Mutating an antibody Fv against an OsmC family protein

The target is an OsmC family protein from Actinomycetes.

Target sequence: MGYAACFGTTLALLGQRGKLRADDAEIDSSVTLIPTDGGRFELGVDLRISLPSVTGEQAVGLVETAHQICPYSNATRGNIDVTLVVNGTRL

Starting Fv, with heavy chain (HC) and light chain (LC) each numbered sequentially: VH: EVKLVESGGGLVKPGGSLKLSCAASGFTFSKYMMSWVRQTPEKRLEWVATIGPSGVHIYSLDSVKGRFTFFRDNARNTLYLQMSSLRSEDTAMYFCSRVGDYLSLDYWGQGTLVTVSS VL: DVLMTQTPLSLPVGLGDQASISCRSSQSVDFMPGLTLFEWYLQKPGQSPKLLIYKASDRFSGVPDRFSGSGSGTDFTLKISRVEAEDLGVYYCFQPLHYPYTFGGGTKLEIK

Predicted starting complex, target first:
């Protein structure tokens, strides 16, 4: 199970509790190598989240909360640059 | 070192207003959700509000909606709580806290006291 | 709202004793299998609360291993294997899963 799958499960569960349909989320993840000084690389992760049934501030809140609960998000916090895009809006 | 310092508390009469501040340092403030928690004179803890990293999404107790406004200034690393229409039951020590992994409240300030008394 | 009921309200102990504090929630605080959103905080006299335990059983950074949390669903326990003077204060449980987020009423750990 990868980051996108775990994040999607987290969204679906949060949606259930908040009576928002989030089980139809589509998540594309990508991992990039980010050049740093001295010829080294760091990892970056982009999560692009489509929530077709949730809009506006509710979609932002759902994704932000999922990012605090998802084990992959908690494992990367402070170490890896994770960029979240929800319904086309970069957070 | 993560540090949070609240200020702006004081004595006010019912119906009055206060603006609380929480100055943050030692971490990238704009990447963290932040919360306000209050402690009553009876020592009960009550979660008041949580605000997302960008300030877009705000959750708060129903009992303070319409009276308390929550916002943040990420350029100044400061969290704010504007209180109005204060009631005696709002009397409490107000803490700001950072929201860490798994929605934990991992770092707290020392608090600022709000006393609402006629 | 989820009611968090702590027992006992006051727990007198001798230094070096084991202490056990219970918290029961009115609804399950399991988010998914293997992931429970439940926390313990300690407030020492004159201080702000400090995070001890998250995910029901994980110790926060710097918390001594004499503290252990356990439980799932609705029943949770904090154990202190050998109480030290710096452990005295009020312990609060907290659930950050169900809106509004709620604390227990507190358990005061004090010297008998």
């Amino acid at each position: 199970m990868g980051y996108a799958a775990c994040f999607g499960t987290t969204l679906a569960l949060l949606g259930q509790r908040g009576k928002l349909r989030a089980d139809d989320a589509e998540i594309d993840s990508s991992v990039t190598l980010i050049p740093t000084d001295g010829g080294r690389f760091e990892l970056g992760v982009d999560l692009r989240i489509s929530l077709p049934s949730v809009t506006g501030e509710q979609a932002v809140g759902l994704v932000e909360t999922a990012h605090q609960i998802c084990p992959y998000s908690n494992a990367t916090r402070g170490n890896i640059d994770v960029t979240l895009v929800v319904n086309g809006t970069r957070l | 070192e993560v540090k949070l310092v609240e200020s702006g508390g004081g004595l006010v009469k019912p119906g009055g207003s206060l603006k609380l501040s929480c100055a943050a340092s030692g971490f990238t403030f704009s990447k963290y959700m932040m919360s306000w928690v209050r402690q009553t004179p009876e020592k009960r803890l009550e979660w008041v509000a949580t605000i997302g990293p960008s300030g877009v999404h705000i959750y708060s107790l129903d009992s303070v909606k319409g009276r308390f406004t929550f916002f943040r200034d990420n350029a100044r690393n400061t969290l704010y709580l504007q209180m109005s229409s204060l009631r005696s039951e709002d009397t409490a020590m107000y803490f700001c806290s950072r929201v860490g992994d798994y929605l934990s409240l991992d770092y707290w300030g020392q608090g600022t006291l709000v006393t609402v008394s006629s | 709202d989820v009611l968090m009921t702590q027992t006992p309200l006051s727990l007198p102990v001798g230094l070096g004793d084991q202490a056990s504090i219970s918290c029961r929630s009115s609804q399950s605080v399991d988010f998914m299998p293997g992931l429970t959103l439940f926390e313990w905080y300690l407030q020492k006299p004159g201080q702000s609360p400090k995070l001890l335990i998250y995910k029901a059983s994980d110790r926060f950074s710097g918390v001594p291993d004499r503290f252990s949390g356990s439980g799932s669903g609705t029943d949770f326990t904090l154990k202190i294997s050998r109480v030290e003077a710096e452990d005295l204060g009020v312990y609060y449980c907290f659930q950050p899963l169900h809106y509004p987020y709620t604390f227990g009423g507190g358990t005061k750990l004090e010297i008998k």

All structures and binding effects described here are computed, and none has been measured.

The first trial is LC L97D, at a CDR-L3 leucine that rests against target R17. The mutation is predicted to be beneficial and becomes the baseline. The aspartate forms a salt bridge and a backbone hydrogen bond with R17, and LC H98 also meets that arginine, although LC F31 loses its hydrogen bond to it. Charge pairing probably explains the gain.

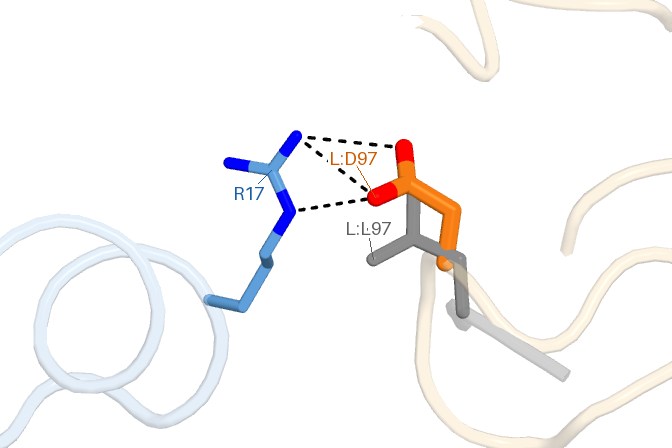
LC L97D beside target R17, with the old side chain gray, the new one orange and the target blue. Throughout, dashed lines are the polar contacts of just the one model drawn; the text counts only contacts that most of the models share.

Next comes HC Y32R/Y102N. HC Y32 has no steady contact, while HC Y102 lies against target I69 and N74 and shares a backbone hydrogen bond with Q68. The variant is a better predicted binder, and both mutations are kept. The asparagine retains the backbone bond and hydrogen-bonds to N74, and LC L35 replaces LC L37 against I69. A small polar group may suit this spot, but neither mutation is tested alone.

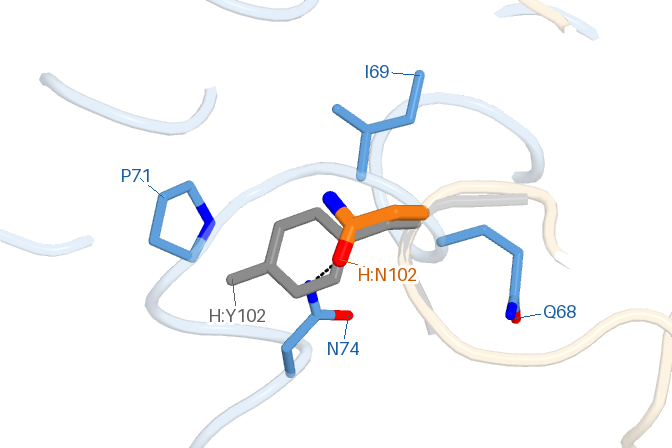
HC Y102N with target Q68, I69, P71 and N74.

In HC D101N/LC Y99H, the original aspartate touches target N74 and forms a salt bridge with R77, and the tyrosine has no lasting partner. The pair is predicted to be neutral, so the baseline stays. The asparagine still touches N74 and hydrogen-bonds to R77, which may compensate for the lost salt bridge. The histidine finds no steady contact.

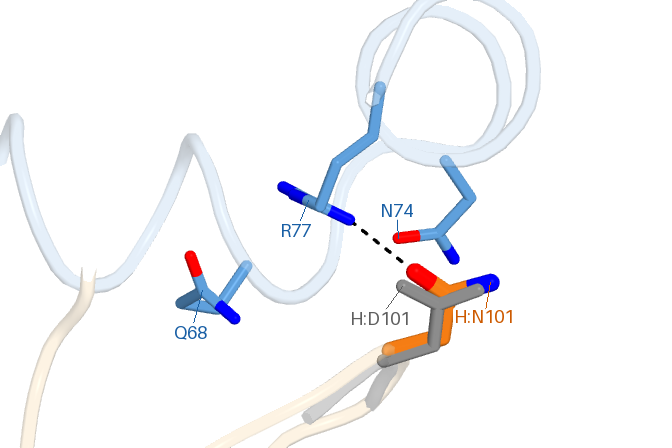
HC D101N with target Q68, N74 and R77.

HC D101E/LC D97K alters the aspartates paired with target R77 and R17, respectively. It is computed to be strongly unfavorable and is dropped. No reliable binding arrangement emerges. Lysine probably repels R17, and the longer glutamate may fit poorly beside R77.

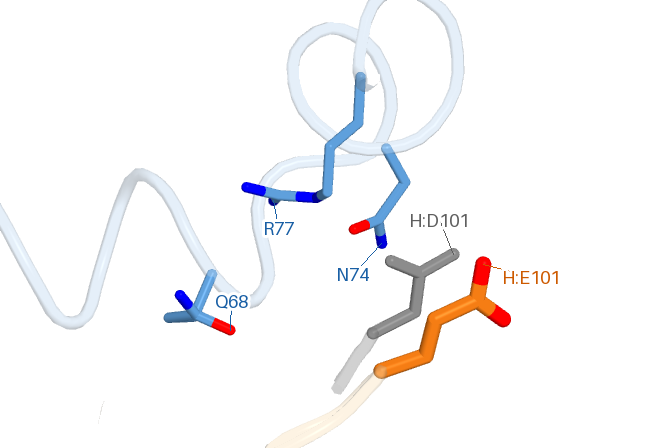
HC D101E with target Q68, N74 and R77.

HC V56N/V99Y replaces one valine lying against target E57 and V60 and another that grazes Q68. The variant is expected to be a far weaker binder and is set aside. Its position on the target is uncertain, but lost hydrophobic contact at HC 56 and crowding at HC 99 are both plausible causes.

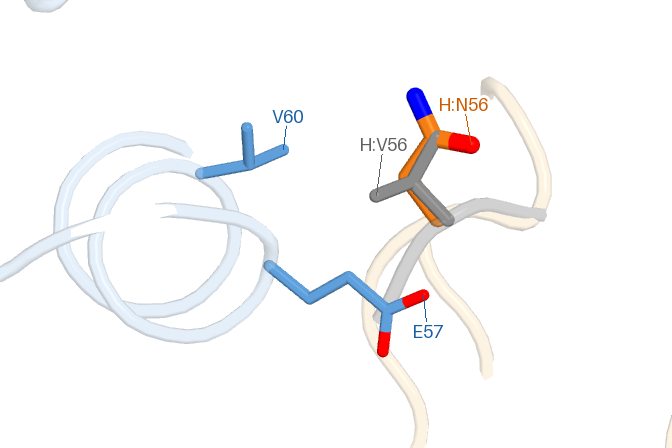
HC V56N overlaid on the earlier design's pose, with target E57 and V60.

The next trial is HC G100S/LC F31L. The glycine backbone hydrogen-bonds to target Q68, and the phenylalanine sits among target T10, L13, L14 and I69. The mutations are predicted to destabilize the complex greatly and are not kept. Serine preserves the backbone bond, but leucine reaches only L13 and R17, and HC N102 loses its bonds to Q68 and N74. Despite new contacts elsewhere, the hydrophobic patch seems underfilled and CDR-H3 disturbed.

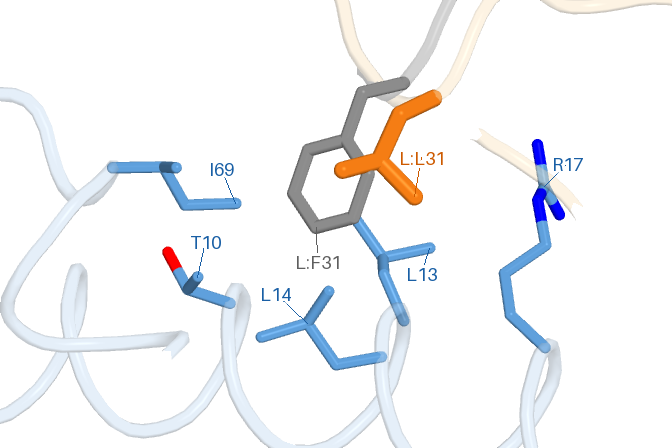
LC F31L with target T10, L13, L14, R17 and I69.

HC V99I/LC F31Y enlarges both the valine near target Q68 and that same phenylalanine. This is a much poorer predicted binder, leaving the baseline unchanged. The complex cannot be modelled with confidence. A hydroxyl may be costly to bury in the hydrophobic patch, or isoleucine may crowd CDR-H3.

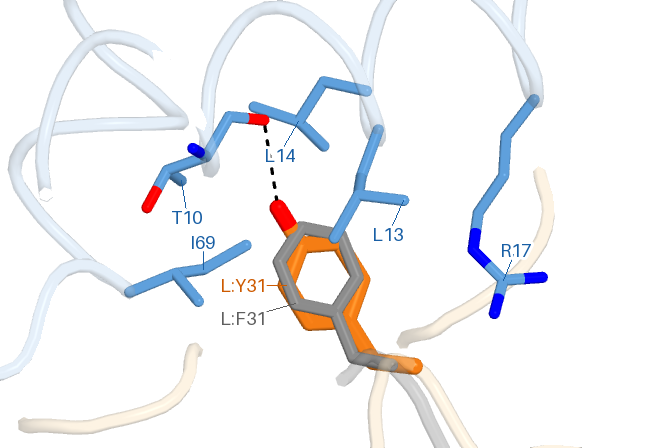
LC F31Y with target T10, L13, L14, R17 and I69.

HC P53A removes a CDR-H2 proline ring that leans on target E64. Predicted binding is essentially unchanged, and proline stays. The backbones of HC A53 and S54 now hydrogen-bond to E64, perhaps offsetting the loss of the ring's contact.

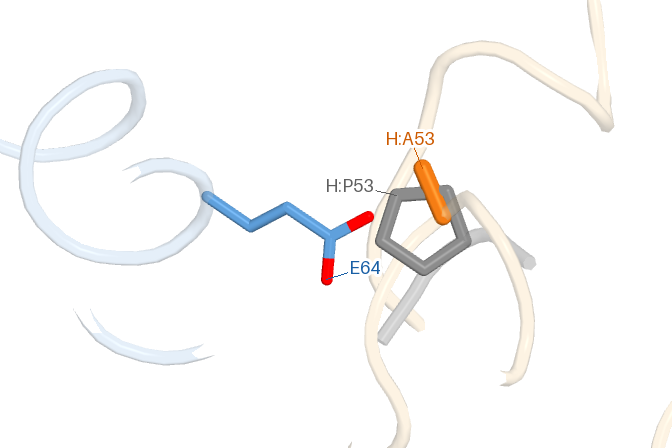
HC P53A with target E64.

HC M33N/V56I changes a methionine touching target Q68 and the valine against E57 and V60. The combination is computed to be favorable and becomes the baseline. The asparagine hydrogen-bonds to the backbone of target E64, HC S54 gains a backbone bond to that residue, and isoleucine keeps the valine's partners. Added hydrogen bonding, fuller hydrophobic contact or both could be responsible.

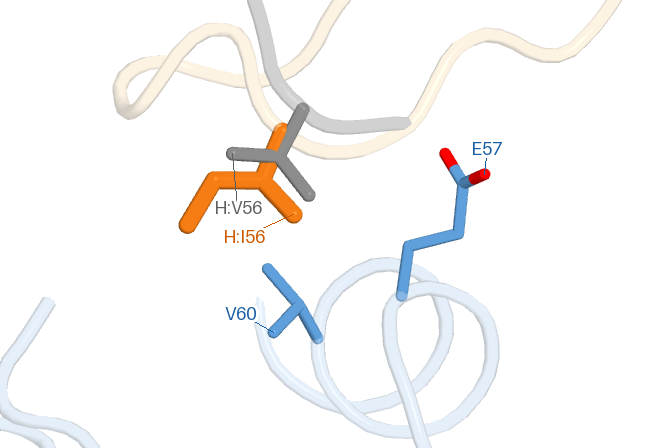
HC V56I with target E57 and V60.

In HC S54L/L103S, the starting serine hydrogen-bonds to target E64, and the starting leucine nestles against T65, Q68 and I69. The exchange is predicted to be deleterious and is discarded. HC L54 touches target L91 instead of bonding to E64, while HC S103 trades the leucine's contacts for a backbone bond to Q68. The new interactions apparently do not repay those lost.

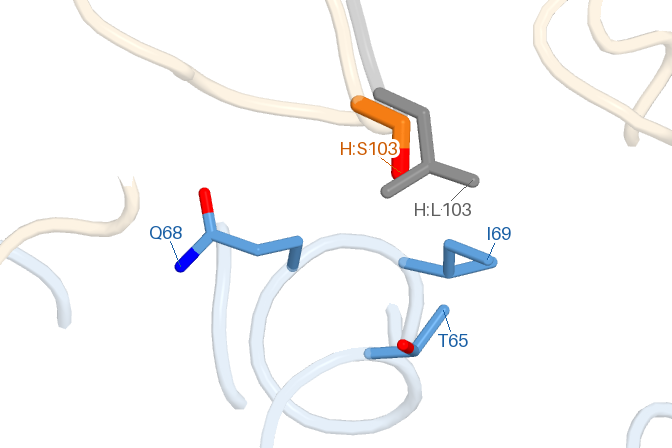
HC L103S with target T65, Q68 and I69.

HC G52N/LC L37R changes residues that only brush target E64 and I69, respectively. A far weaker binder is expected, so the baseline stands. No dependable model of the complex results. There may be little room for a side chain at HC 52, and arginine may be ill suited beside nonpolar I69.

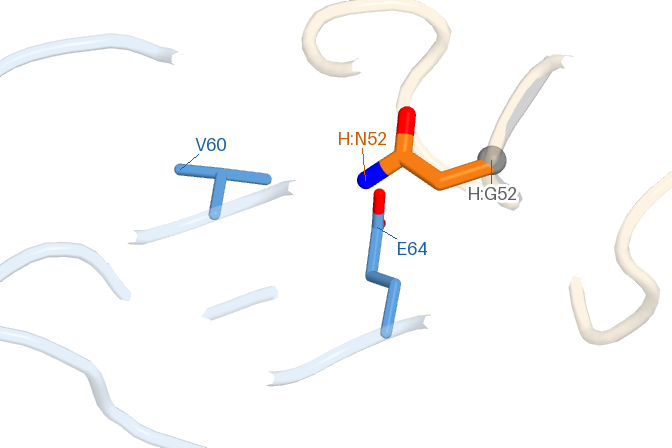
HC G52N overlaid on the earlier design's pose, with target V60 and E64.

LC F31L/D97L replaces the ring in the target's hydrophobic patch and the aspartate paired with R17. Computed to be highly unfavorable, it is not adopted. The binder has no well-defined placement. Leucine at LC 97 was compatible with the starting complex, so losing the ring probably adds to the cost of losing the salt bridge.

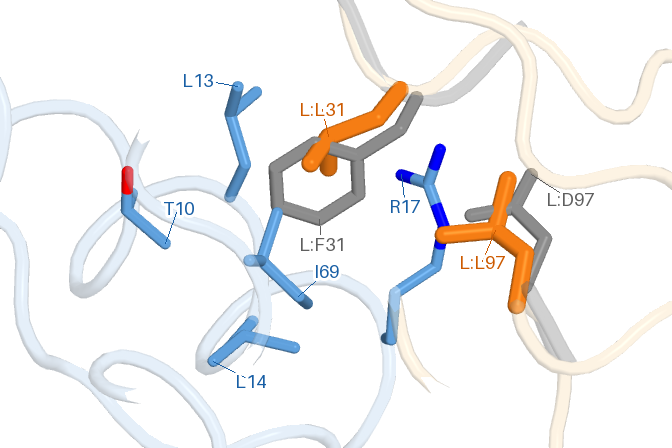
LC F31L/D97L overlaid on the earlier design's pose, with target T10, L13, L14, R17 and I69.

HC P53L/LC D30L alters the proline against target E64 and an aspartate whose backbone bonds to R17. The effect is predicted to be neutral, and neither mutation is carried forward. LC L30 keeps the backbone bond, which needs no particular side chain. HC L53 touches target E64 and L91 and hydrogen-bonds to E64, and HC K31 bonds to target V82. The contacts do not explain why these additions bring no gain.

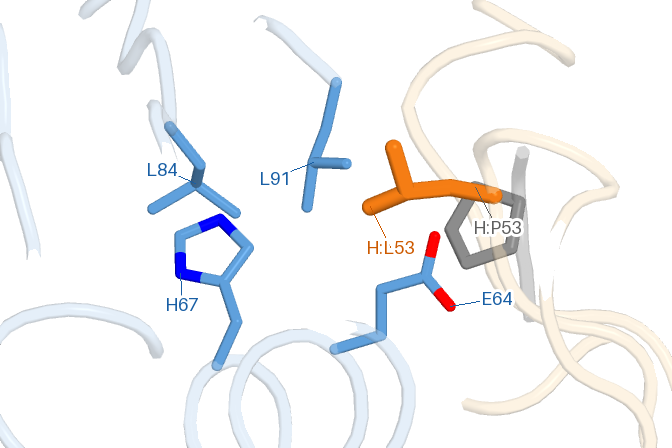
HC P53L with target E64, H67, L84 and L91.

HC Y59W/V99N replaces a tyrosine that rests on target G61 and bonds to its backbone, along with the valine skimming Q68. The pair is predicted to destabilize the complex severely and is rejected. Tryptophan only grazes T65, and asparagine remains marginal at Q68. Hydrogen bonds from HC N33 to target E64 and from HC G100 to Q68 also disappear, suggesting that the disruption spreads beyond the mutated sites.

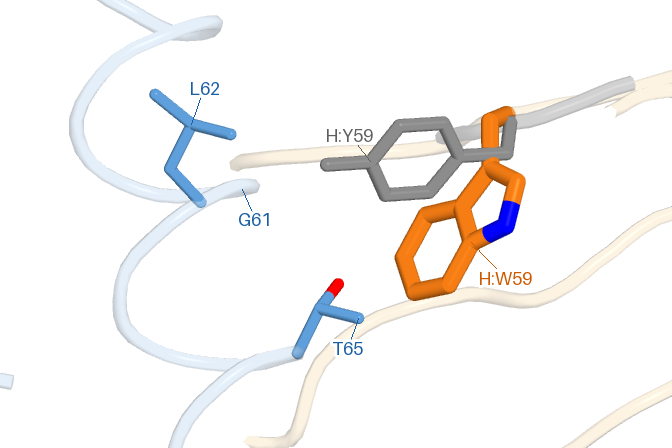
HC Y59W with target G61, L62 and T65.

HC D101E/L103K changes the aspartate at target N74 and R77 and the leucine against T65, Q68 and I69. The result is a far poorer predicted binder, and the baseline is retained. No trustworthy bound structure is obtained. Burying lysine's charge is probably costly, though glutamate may contribute, as it also appeared in an earlier unfavorable pair.

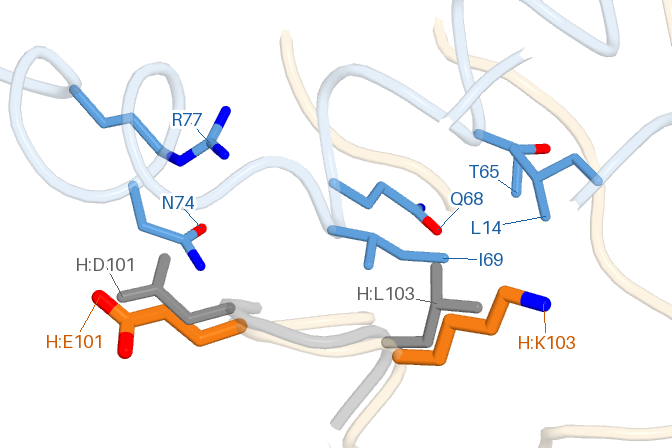
HC D101E/L103K with target L14, T65, Q68, I69, N74 and R77.

The best design overall carries HC Y32R/M33N/V56I/Y102N and LC L97D. It is a far better predicted binder than the starting Fv, and its interface is modelled with confidence.

Final sequence: VH: EVKLVESGGGLVKPGGSLKLSCAASGFTFSKRNMSWVRQTPEKRLEWVATIGPSGIHIYSLDSVKGRFTFFRDNARNTLYLQMSSLRSEDTAMYFCSRVGDNLSLDYWGQGTLVTVSS VL: DVLMTQTPLSLPVGLGDQASISCRSSQSVDFMPGLTLFEWYLQKPGQSPKLLIYKASDRFSGVPDRFSGSGSGTDFTLKISRVEAEDLGVYYCFQPDHYPYTFGGGTKLEIK

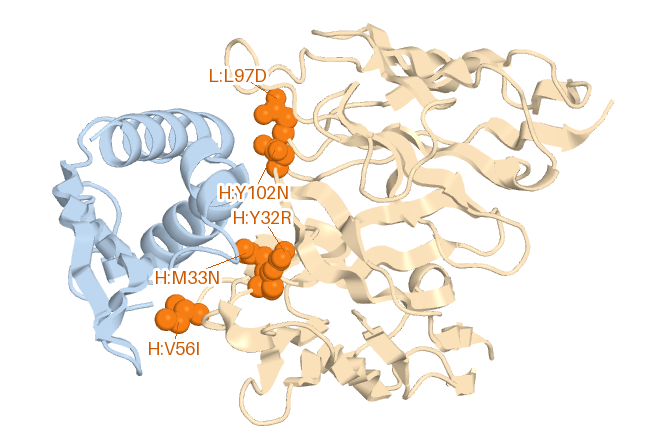
The final complex, with the target pale blue, the binder pale orange and side chains that differ from the start as orange spheres.

For this target, the predictions favor hydrophobic contact around I69, flanked by polar partners for the arginines. That means phenylalanine at LC 31 for target T10, L13, L14 and I69, and leucine at HC 103 for T65, Q68 and I69. Aspartate at LC 97, facing target R17, is the only gain traced to a single mutation. Target R77 appears to accept aspartate or asparagine at HC 101.

The predictions also favor small hydrogen-bonding side chains at HC 33 and 54 for target E64 and at HC 102 for N74, with a branched hydrophobic residue at HC 56 and tyrosine at HC 59. HC 53 and LC 30 seem tolerant. The changes to avoid are positive charge at LC 97, LC 37 or HC 103, glutamate at HC 101, and replacement of LC F31, HC V99 or the glycines at HC 52 and 100. These cautions all come from paired mutations, so the share of each position remains uncertain.